# Editing a minibinder against an ArsR-type helix-turn-helix protein

The target was an HTH arsR-type domain-containing protein from Spirochaetia.

Target sequence: MHSPVEDCKALADNTRYDIVRLLLEHECCVGCLSRRLGVTISAISQHLKVLKEVDLVISEKRGYYTHYTVDRSRLVEMGESLISLAQTKRELSSCTHMERRRHQCSKKEEMGCISSKRTT

Starting binder sequence: NKEAILRLFDLIMIVLEEALEVKRSGSTSSASSSAISLASTLSEDEIMKKYGAMQDLMEEFIDLQDEAEEEQQ

Backbone model:
């Protein structure tokens, strides 16, 4: 149960964005991230918790240390959700009055707007 | 939260470019296992399609932001 809003909020912080950028280049433990970003280990841990809640990062034990990596498939999935949302907004833009005054049958009209012409 | 959305787009484009490089170069020894897995799962055409769609969406989002600022001014 994840929404594009929660996904975007996870990246709203400059430090969290920098963490993801660094982890895309190579996996790191908390100490490495703390040194490279000049942020306390406690703050890094809190940021990683937020990133894990949206499934952006994966923790992996490598001996004594826990290393973090970015889940690239999750990032692509997030992008697909945003694209899907944008396409829905365009259809809603065409059919918006249906929902507002609608309390009629929106399902039928939605199908008419969605399923008819799909061309390049 | 407009910056957050742009950051998400930027990260996704980096990941897609990485997957594309893995497919074209065939060099997987330095890439993460996640990047190799993504490159194996998606075709090159799918990667490029997603990349273009993300770029188009990002441009549209920026235009909406500029439009809102001008109306307030």
């Amino acid at each position: 149960m994840h929404s594009p809003v929660e996904d975007c909020k996870a990246l709203a912080d400059n430090t969290r964005y920098d963490i993801v950028r660094l982890l895309l280049e190579h996996e790191c433990c908390v100490g490495c991230l703390s040194r490279r970003l000049g942020v306390t280990i406690s703050a890094i841990s809190q940021h990683l918790k937020v990133l894990k809640e949206v499934d952006l990062v994966i923790s992996e034990k490598r001996g004594y240390y826990t290393h973090y990596t970015v889940d690239r498939s999750r990032l692509v999935e997030m992008g697909e959700s945003l694209i899907s949302l944008a396409q829905t907004k365009r259809e809603l833009s065409s059919c918006t009055h249906m929902e507002r005054r609608r309390h009629q049958c929106s399902k039928k009209e939605e199908m008419g707007c969605i399923s008819s012409k799909r061309t390049t | 939260n407009k910056e957050a959305i742009l950051r998400l787009f930027d990260l996704i484009m980096i990941v897609l470019e990485e997957a594309l490089e893995v497919k074209r170069s065939g060099s997987t020894s330095s890439a993460s296992s996640s990047a190799i897995s993504l490159a194996s799962t998606l075709s090159e055409d799918e990667i490029m399609k997603k990349y273009g769609a993300m770029q188009d969406l990002m441009e549209e989002f920026i235009d909406l932001q500029d439009e809102a600022e001008e109306e307030q001014q």

All structures and outcomes here are a model's predictions, and none was measured.

## 1. D10E + A35L

Binder Asp10, in helix 1, hydrogen-bonded to target Tyr17, while Ala35, in helix 2, rested against target Arg72. With D10E + A35L in place, predicted binding was stronger than for the starting binder, and this became the working design, the base for further edits.

Both positions kept their partners. Glutamate's reach or leucine's larger nonpolar surface may have helped, but the two were not separated.

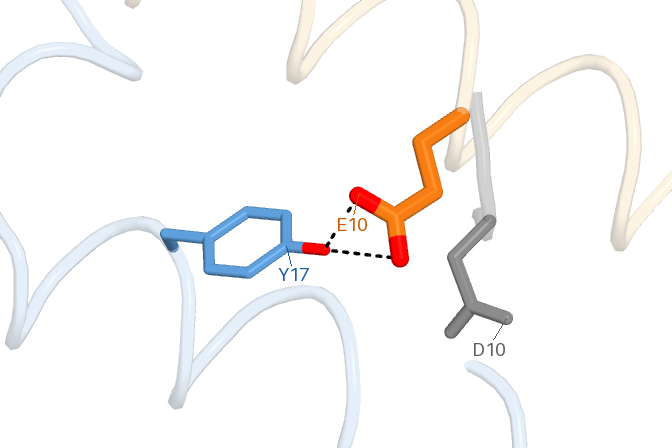
D10E beside target Tyr17, with the old side chain gray, the new one orange and the target blue. Only one of the repeated predictions is pictured each time, with dashes for its possible hydrogen bonds; some don't hold up in repeat predictions, and the text doesn't count them.

## 2. I12V

Binder Ile12, in helix 1, packed against target Leu75 and Val76. Introducing I12V improved predicted binding, and the edit was kept.

Valine held the same contacts, and binder Leu8 now also reached target Leu75 and Gly79. Removing a methyl group perhaps let the helix settle closer.

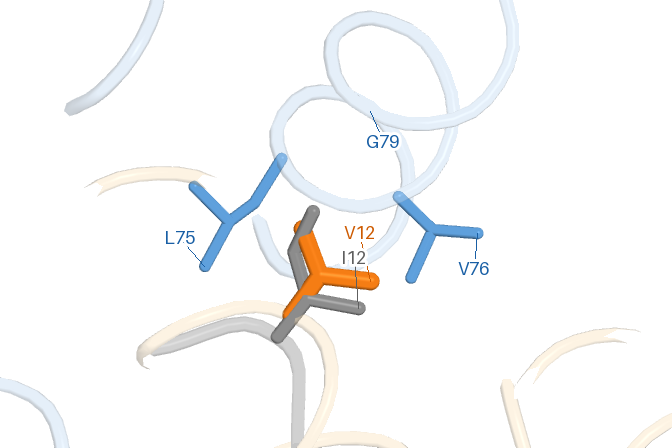
I12V with target Leu75, Val76 and Gly79.

## 3. K2A + L8I + V12A

In helix 1, binder Lys2 had no stable partner, Leu8 touched target Leu11, Leu75, Met78, Gly79 and Leu82, and Val12 touched target Leu75 and Val76. Modelled binding by this variant surpassed that of the working design, which it replaced.

Ile8 traded target Leu75 and Gly79 for Asp7 and Cys8. Ala12 only grazed its partners, and Ala2 remained unengaged. The smaller residue at 12 may again have eased the fit, though no edit could be credited alone.

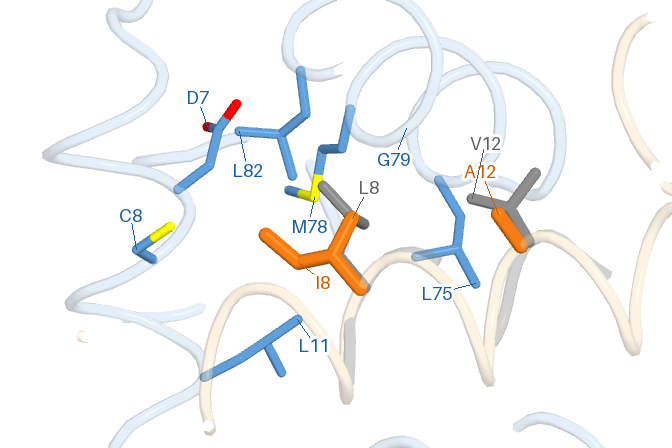
L8I and V12A among target Asp7, Cys8, Leu11, Leu75, Met78, Gly79 and Leu82.

## 4. A12V + E18Q

Binder Ala12 brushed target Leu75 and Val76, and Glu18, farther along helix 1, formed a salt bridge with target Arg72. The mutant was expected to bind less avidly than the working design and was dropped.

Val12 packed more fully, while Gln18 hydrogen-bonded to target Arg72 and the Leu24 backbone. Binder Leu16 and Leu38 lost contacts. A neutral amide may have been a poor substitute for the charge pair, or valine may have crowded its site.

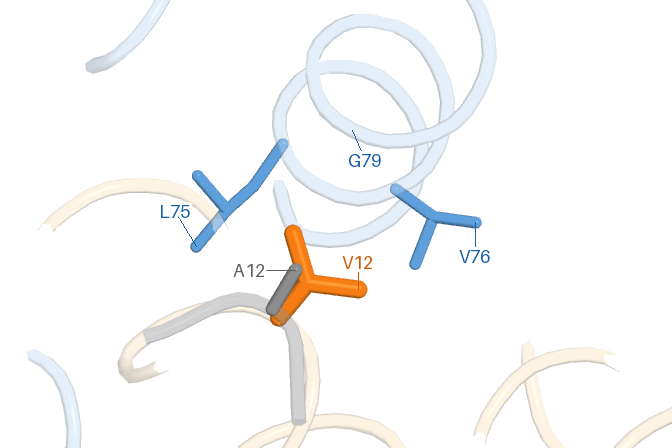
A12V with target Leu75, Val76 and Gly79.

## 5. I5V + L35F

Binder Ile5, early in helix 1, touched target Leu82, and Leu35 lay against target Arg72. With I5V + L35F, predicted affinity fell sharply, so neither edit was kept.

Both replacements retained their partners, although binder Leu38 lost target Ser73. That small difference did not explain so large a decline.

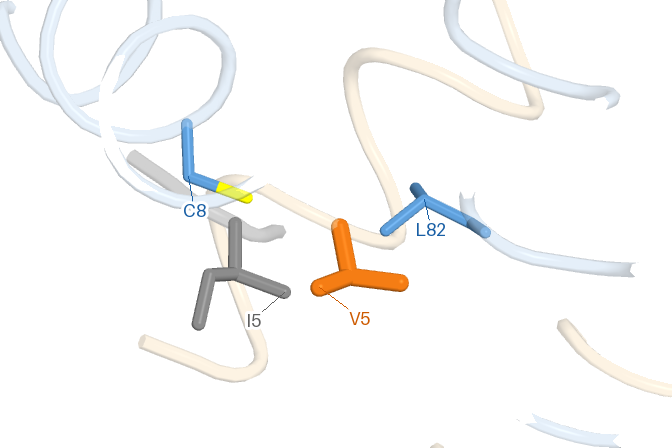
I5V near target Cys8 and Leu82.

## 6. I5V + A31S + L57A

Binder Ile5 touched target Leu82, Ala31 sat in a loop without a steady partner, and Leu57, in helix 3, packed on target Ile83 and Ala86. Relative to the working design, this variant was predicted to bind about the same, and it was not adopted.

Val5 only skimmed target Cys8 and Leu82, Ser31 stayed free, and Ala57 kept just Ile83. Binder Phe9 and Met54 gained target Ile83 and Val76 respectively, perhaps compensating. Valine's tolerance here cast suspicion on L35F in design 5.

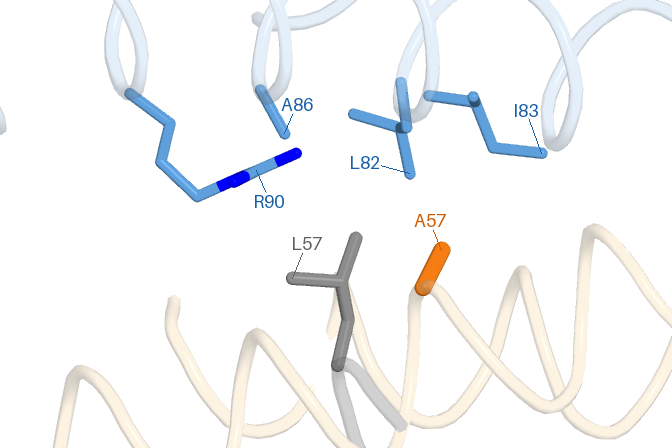
L57A with target Leu82, Ile83, Ala86 and Arg90.

## 7. F9A + L35F

Binder Phe9, in helix 1, covered target Gly79 and Leu82, while Leu35 met target Arg72. With both edits in place, computed binding was weaker than for the working design, which stood.

Ala9 made no lasting contact. Phe35 still touched target Arg72, but binder Ser32 and Ser34 lost hydrogen bonds to that arginine, and Leu38 lost its packing there. The bulky ring may have disturbed this cluster, although removing Phe9 could also have contributed.

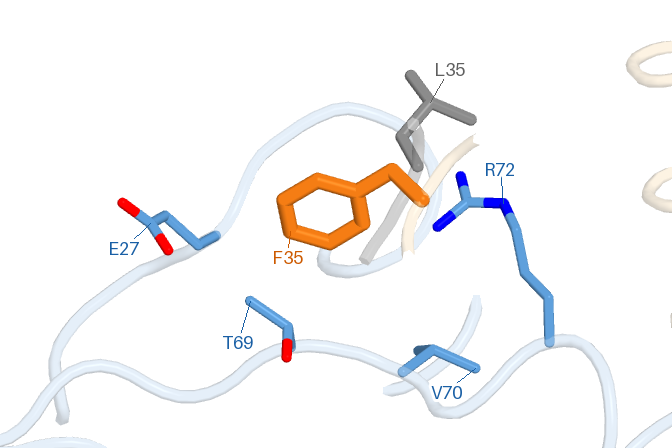
L35F with target Glu27, Thr69, Val70 and Arg72.

## 8. A4E + E18K

Binder Ala4, near the start of helix 1, sat against target Cys8 and Ala12, and Glu18 paired with target Arg72. Introducing A4E + E18K brought a steep decline in predicted binding, and the pair was discarded.

Glu4 kept alanine's contacts, but Lys18 found no partner. Charge reversal beside an arginine was a plausible cause, though placing a carboxylate against nonpolar residues may also have been costly.

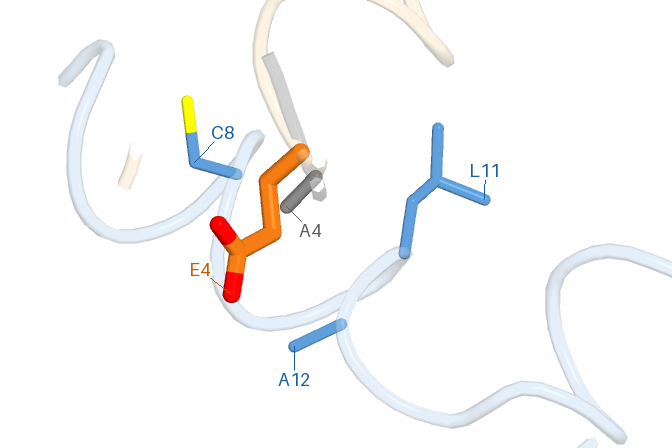
A4E beside target Cys8, Leu11 and Ala12.

## 9. E10D + L57A + Q72H

Binder Glu10 hydrogen-bonded to target Tyr17 and, in this comparison, formed a salt bridge with target Arg21. In helix 3, Leu57 touched target Ile83 and Ala86, while binder Gln72 had no steady contact. Predicted binding by the variant resembled that of the working design, which was retained.

Asp10 kept only Tyr17, Ala57 kept only Ile83, and His72 stayed unengaged. Neither the Arg21 bridge nor a large residue at 57 appeared essential.

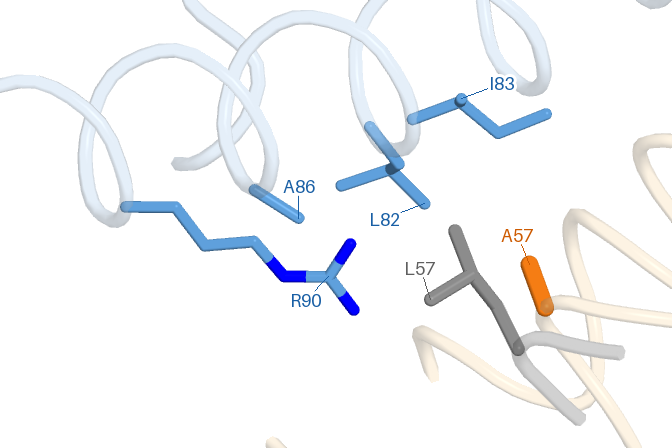
L57A alongside target Leu82, Ile83, Ala86 and Arg90.

## 10. A31S + S37R + E67K

Binder Ala31 in the loop, Ser37 in helix 2 and Glu67 in helix 3 all lacked steady target contacts. The mutant was expected to bind more avidly than the working design and took its place.

None of the replacements engaged the target either, so contacts did not explain the gain. Added positive charge or an effect on the binder's own fold was possible.

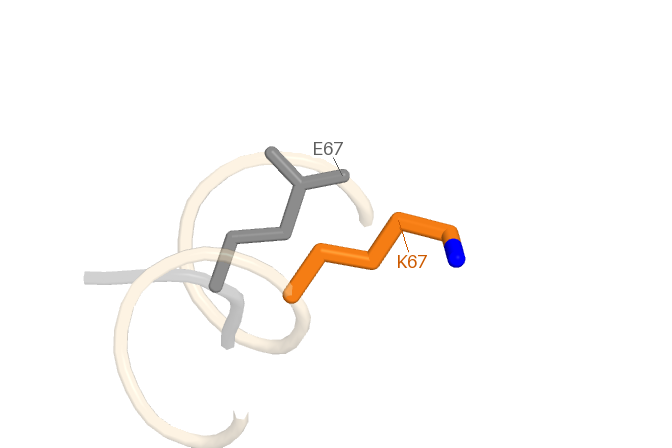
E67K, with the old binder overlaid on the new pose and no target residue near enough to draw.

## 11. E10D + A12M + E18Q

Along helix 1, binder Glu10 bonded to target Tyr17, Ala12 touched target Leu75, and Glu18 paired with target Arg72. With these edits, computed affinity dropped greatly, and none was carried forward.

Asp10 kept its hydrogen bond, and Gln18 again replaced the salt bridge with hydrogen bonds. Met12 reached target Val76, Gly79 and Ile83, while binder Phe9, Leu16 and Leu38 lost contacts. Since E10D had been tolerated in design 9, bulk at 12 and lost charge at 18 were the likelier causes.

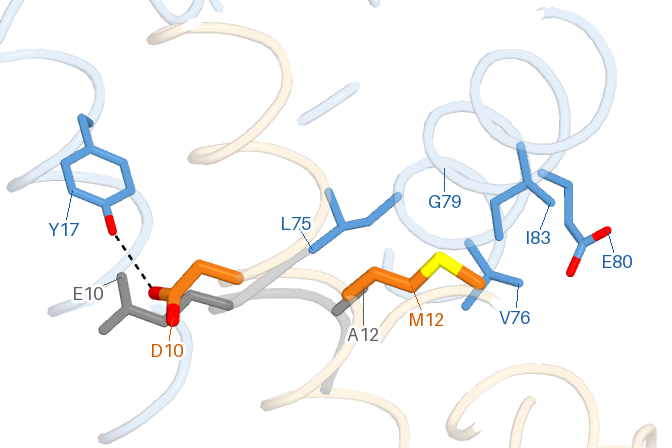
A12M and E10D with target Tyr17, Leu75, Val76, Gly79, Glu80 and Ile83.

## 12. E3K

Binder Glu3, at the start of helix 1, had no regular partner. Relative to the working design, E3K was predicted to bind about equally well and was not kept.

Lys3 gained a hydrogen bond to target Asn14. At the interface's edge, where water competes for polar groups, such a bond probably added little.

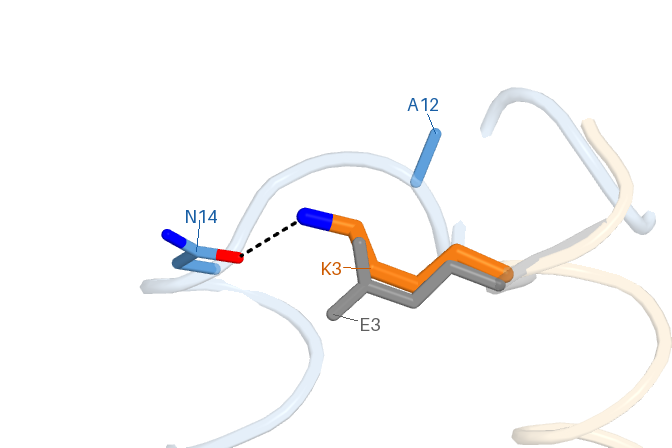
E3K near target Ala12 and Asn14.

## 13. I5M

Binder Ile5 packed on target Leu82. With I5M in place, modelled binding was about the same as for the working design, which remained unchanged.

Methionine touched target Cys8 as well as Leu82. The position seemed roomy enough to accept different nonpolar shapes without rewarding extra reach.

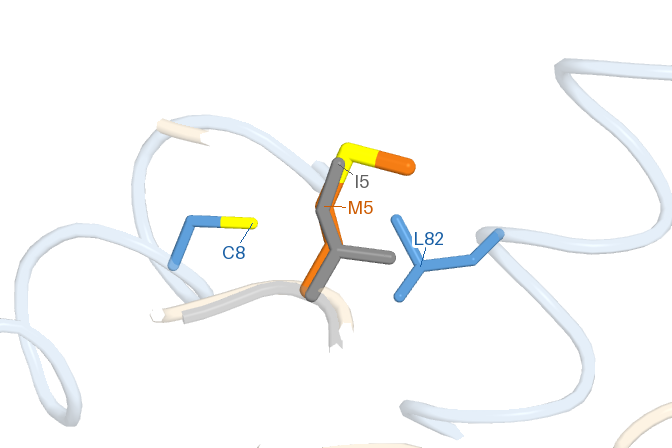
I5M with target Cys8 and Leu82.

## 14. E18Y

Binder Glu18 held the salt bridge to target Arg72. Introducing E18Y caused a large decline in predicted binding, and the edit was rejected.

Tyr18 made no steady contact, the pose shifted, and binder Ala12 and Leu38 lost packing. This single edit supported what the glutamine and lysine variants had suggested: the site probably needed a negative charge facing the arginine.

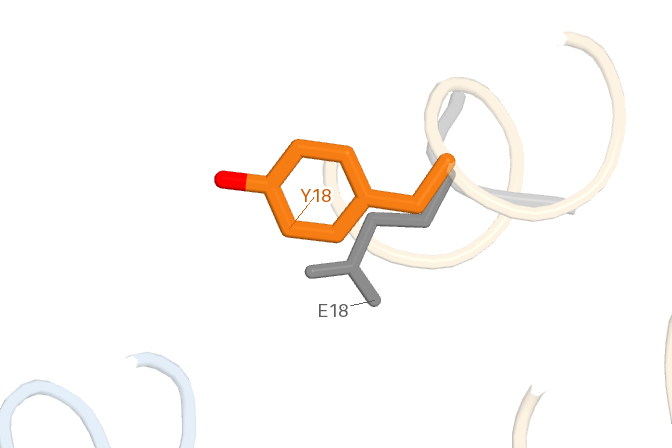
E18Y, with the old binder overlaid on the new pose and no target residue close enough to show.

## 15. R7A + S32D + M54L

Binder Arg7, in helix 1, hydrogen-bonded to target Asn14 and the backbone of Leu11 and Ala12, and packed on Tyr17. Loop residue Ser32 bonded to target Arg72, and Met54, in helix 3, touched target Gly79 and Ile83. Predicted binding by this variant trailed that of the working design, so it was set aside.

Ala7 kept only Tyr17, Asp32 formed a salt bridge with Arg72, and Leu54 retained methionine's partners. The pose shifted. Losing the hydrogen bonds of binder Arg7 may have outweighed the new bridge, but the edits were not separated.

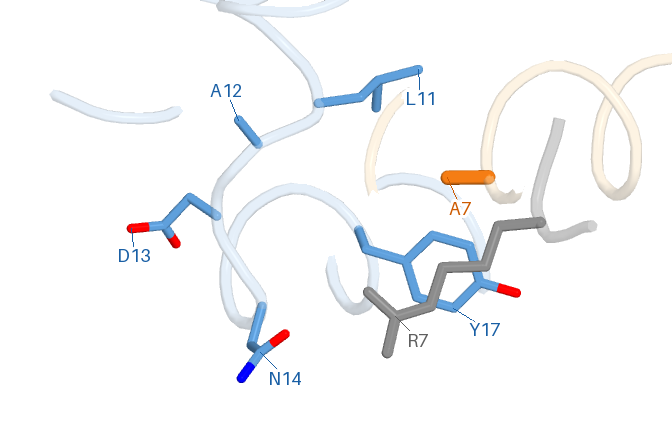
R7A with target Leu11, Ala12, Asp13, Asn14 and Tyr17.

## 16. L11N

Binder Leu11, midway along helix 1, nestled among the target's Leu11, Tyr17, Val20 and Leu75. The L11N mutant was expected to bind far less avidly than the working design and was dropped.

Asn11 had no stable contact, and the binder adopted a different pose. A polar amide was probably ill suited to this hydrophobic pocket.

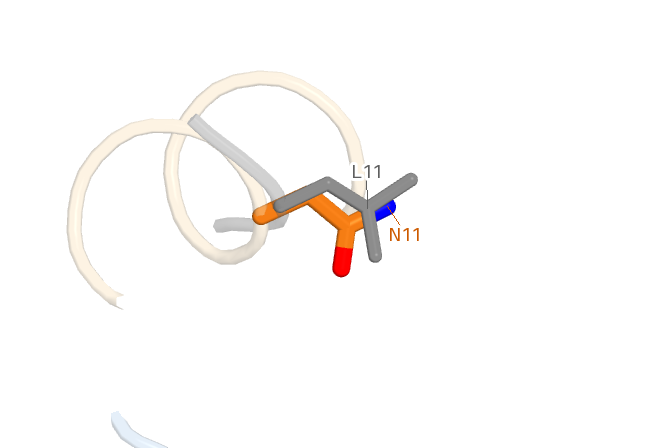
L11N, with the old binder superimposed on the new pose and no target residue within drawing range.

## 17. L11H

Binder Leu11 again began in the pocket of target Leu11, Tyr17, Val20 and Leu75. With L11H, predicted affinity decreased sharply, and leucine stayed.

His11 found no steady partner, and the binder again docked differently. The flat, polar ring apparently could not replace a branched hydrocarbon.

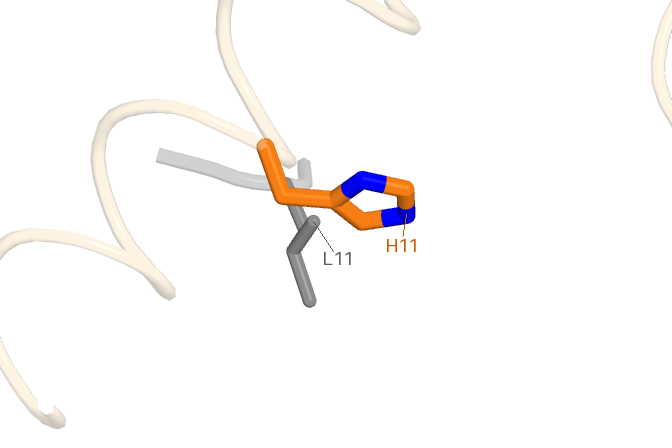
L11H, with the old binder laid over the new pose and no target residue near enough to appear.

## 18. L11W

Binder Leu11 occupied the same pocket, bounded by target Leu11, Tyr17, Val20 and Leu75. Relative to the working design, L11W was predicted to bind much worse and was not adopted.

Trp11 kept those partners and added target Arg21 and Leu24, but binder Glu10 lost its bond to target Tyr17, and binder Ala12 left target Leu75. The large ring may have propped the helix away, suggesting that size mattered here as well as hydrophobicity.

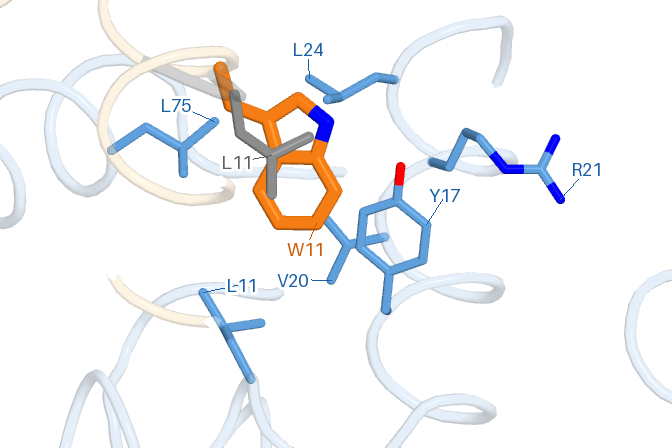
L11W among target Leu11, Tyr17, Val20, Arg21, Leu24 and Leu75.

## The resulting binder and the target's preferences

Design 10 was best overall, carrying K2A + L8I + D10E + I12A + A31S + A35L + S37R + E67K. Its interface was modelled with confidence, and its predicted binding was far better than the starting binder's.

Final binder sequence: NAEAILRIFELAMIVLEEALEVKRSGSTSSSSSSLIRLASTLSEDEIMKKYGAMQDLMEEFIDLQDKAEEEQQ

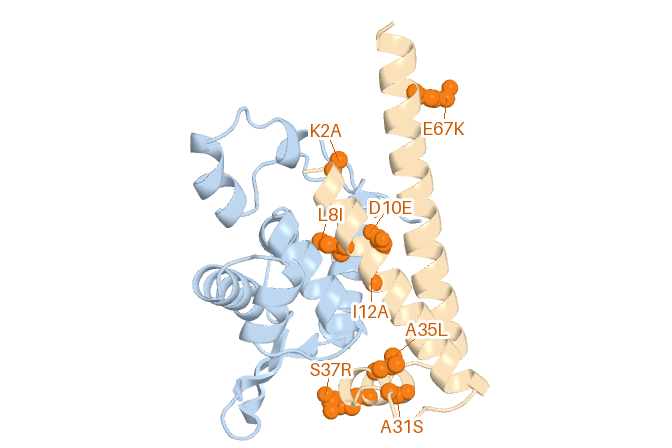
The final complex, with the target pale blue, the binder pale orange and side chains differing from the start as orange spheres.

The predictions favored an interface carried by helix 1, with the clearest requirements at binder positions 11 and 18: leucine in the pocket of target Leu11, Tyr17, Val20 and Leu75, and glutamate facing target Arg72. Binder Ser32, Ser34, Leu35 and Leu38 also surrounded that arginine. Position 12 seemed best kept small against target Leu75.

With less certainty, the predictions favored nonpolar Ile8 and Phe9 near target Leu82, and Arg7 bonding around target Asn14. Either acid at binder position 10 could reach target Tyr17, while positions 3, 5 and 57 tolerated the changes tried.

The predictions argued against polar or oversized residues at binder position 11, losing the acid at 18 and, more tentatively, bulk at 12 or phenylalanine at 35. Extra contacts alone were no reliable sign of better predicted binding.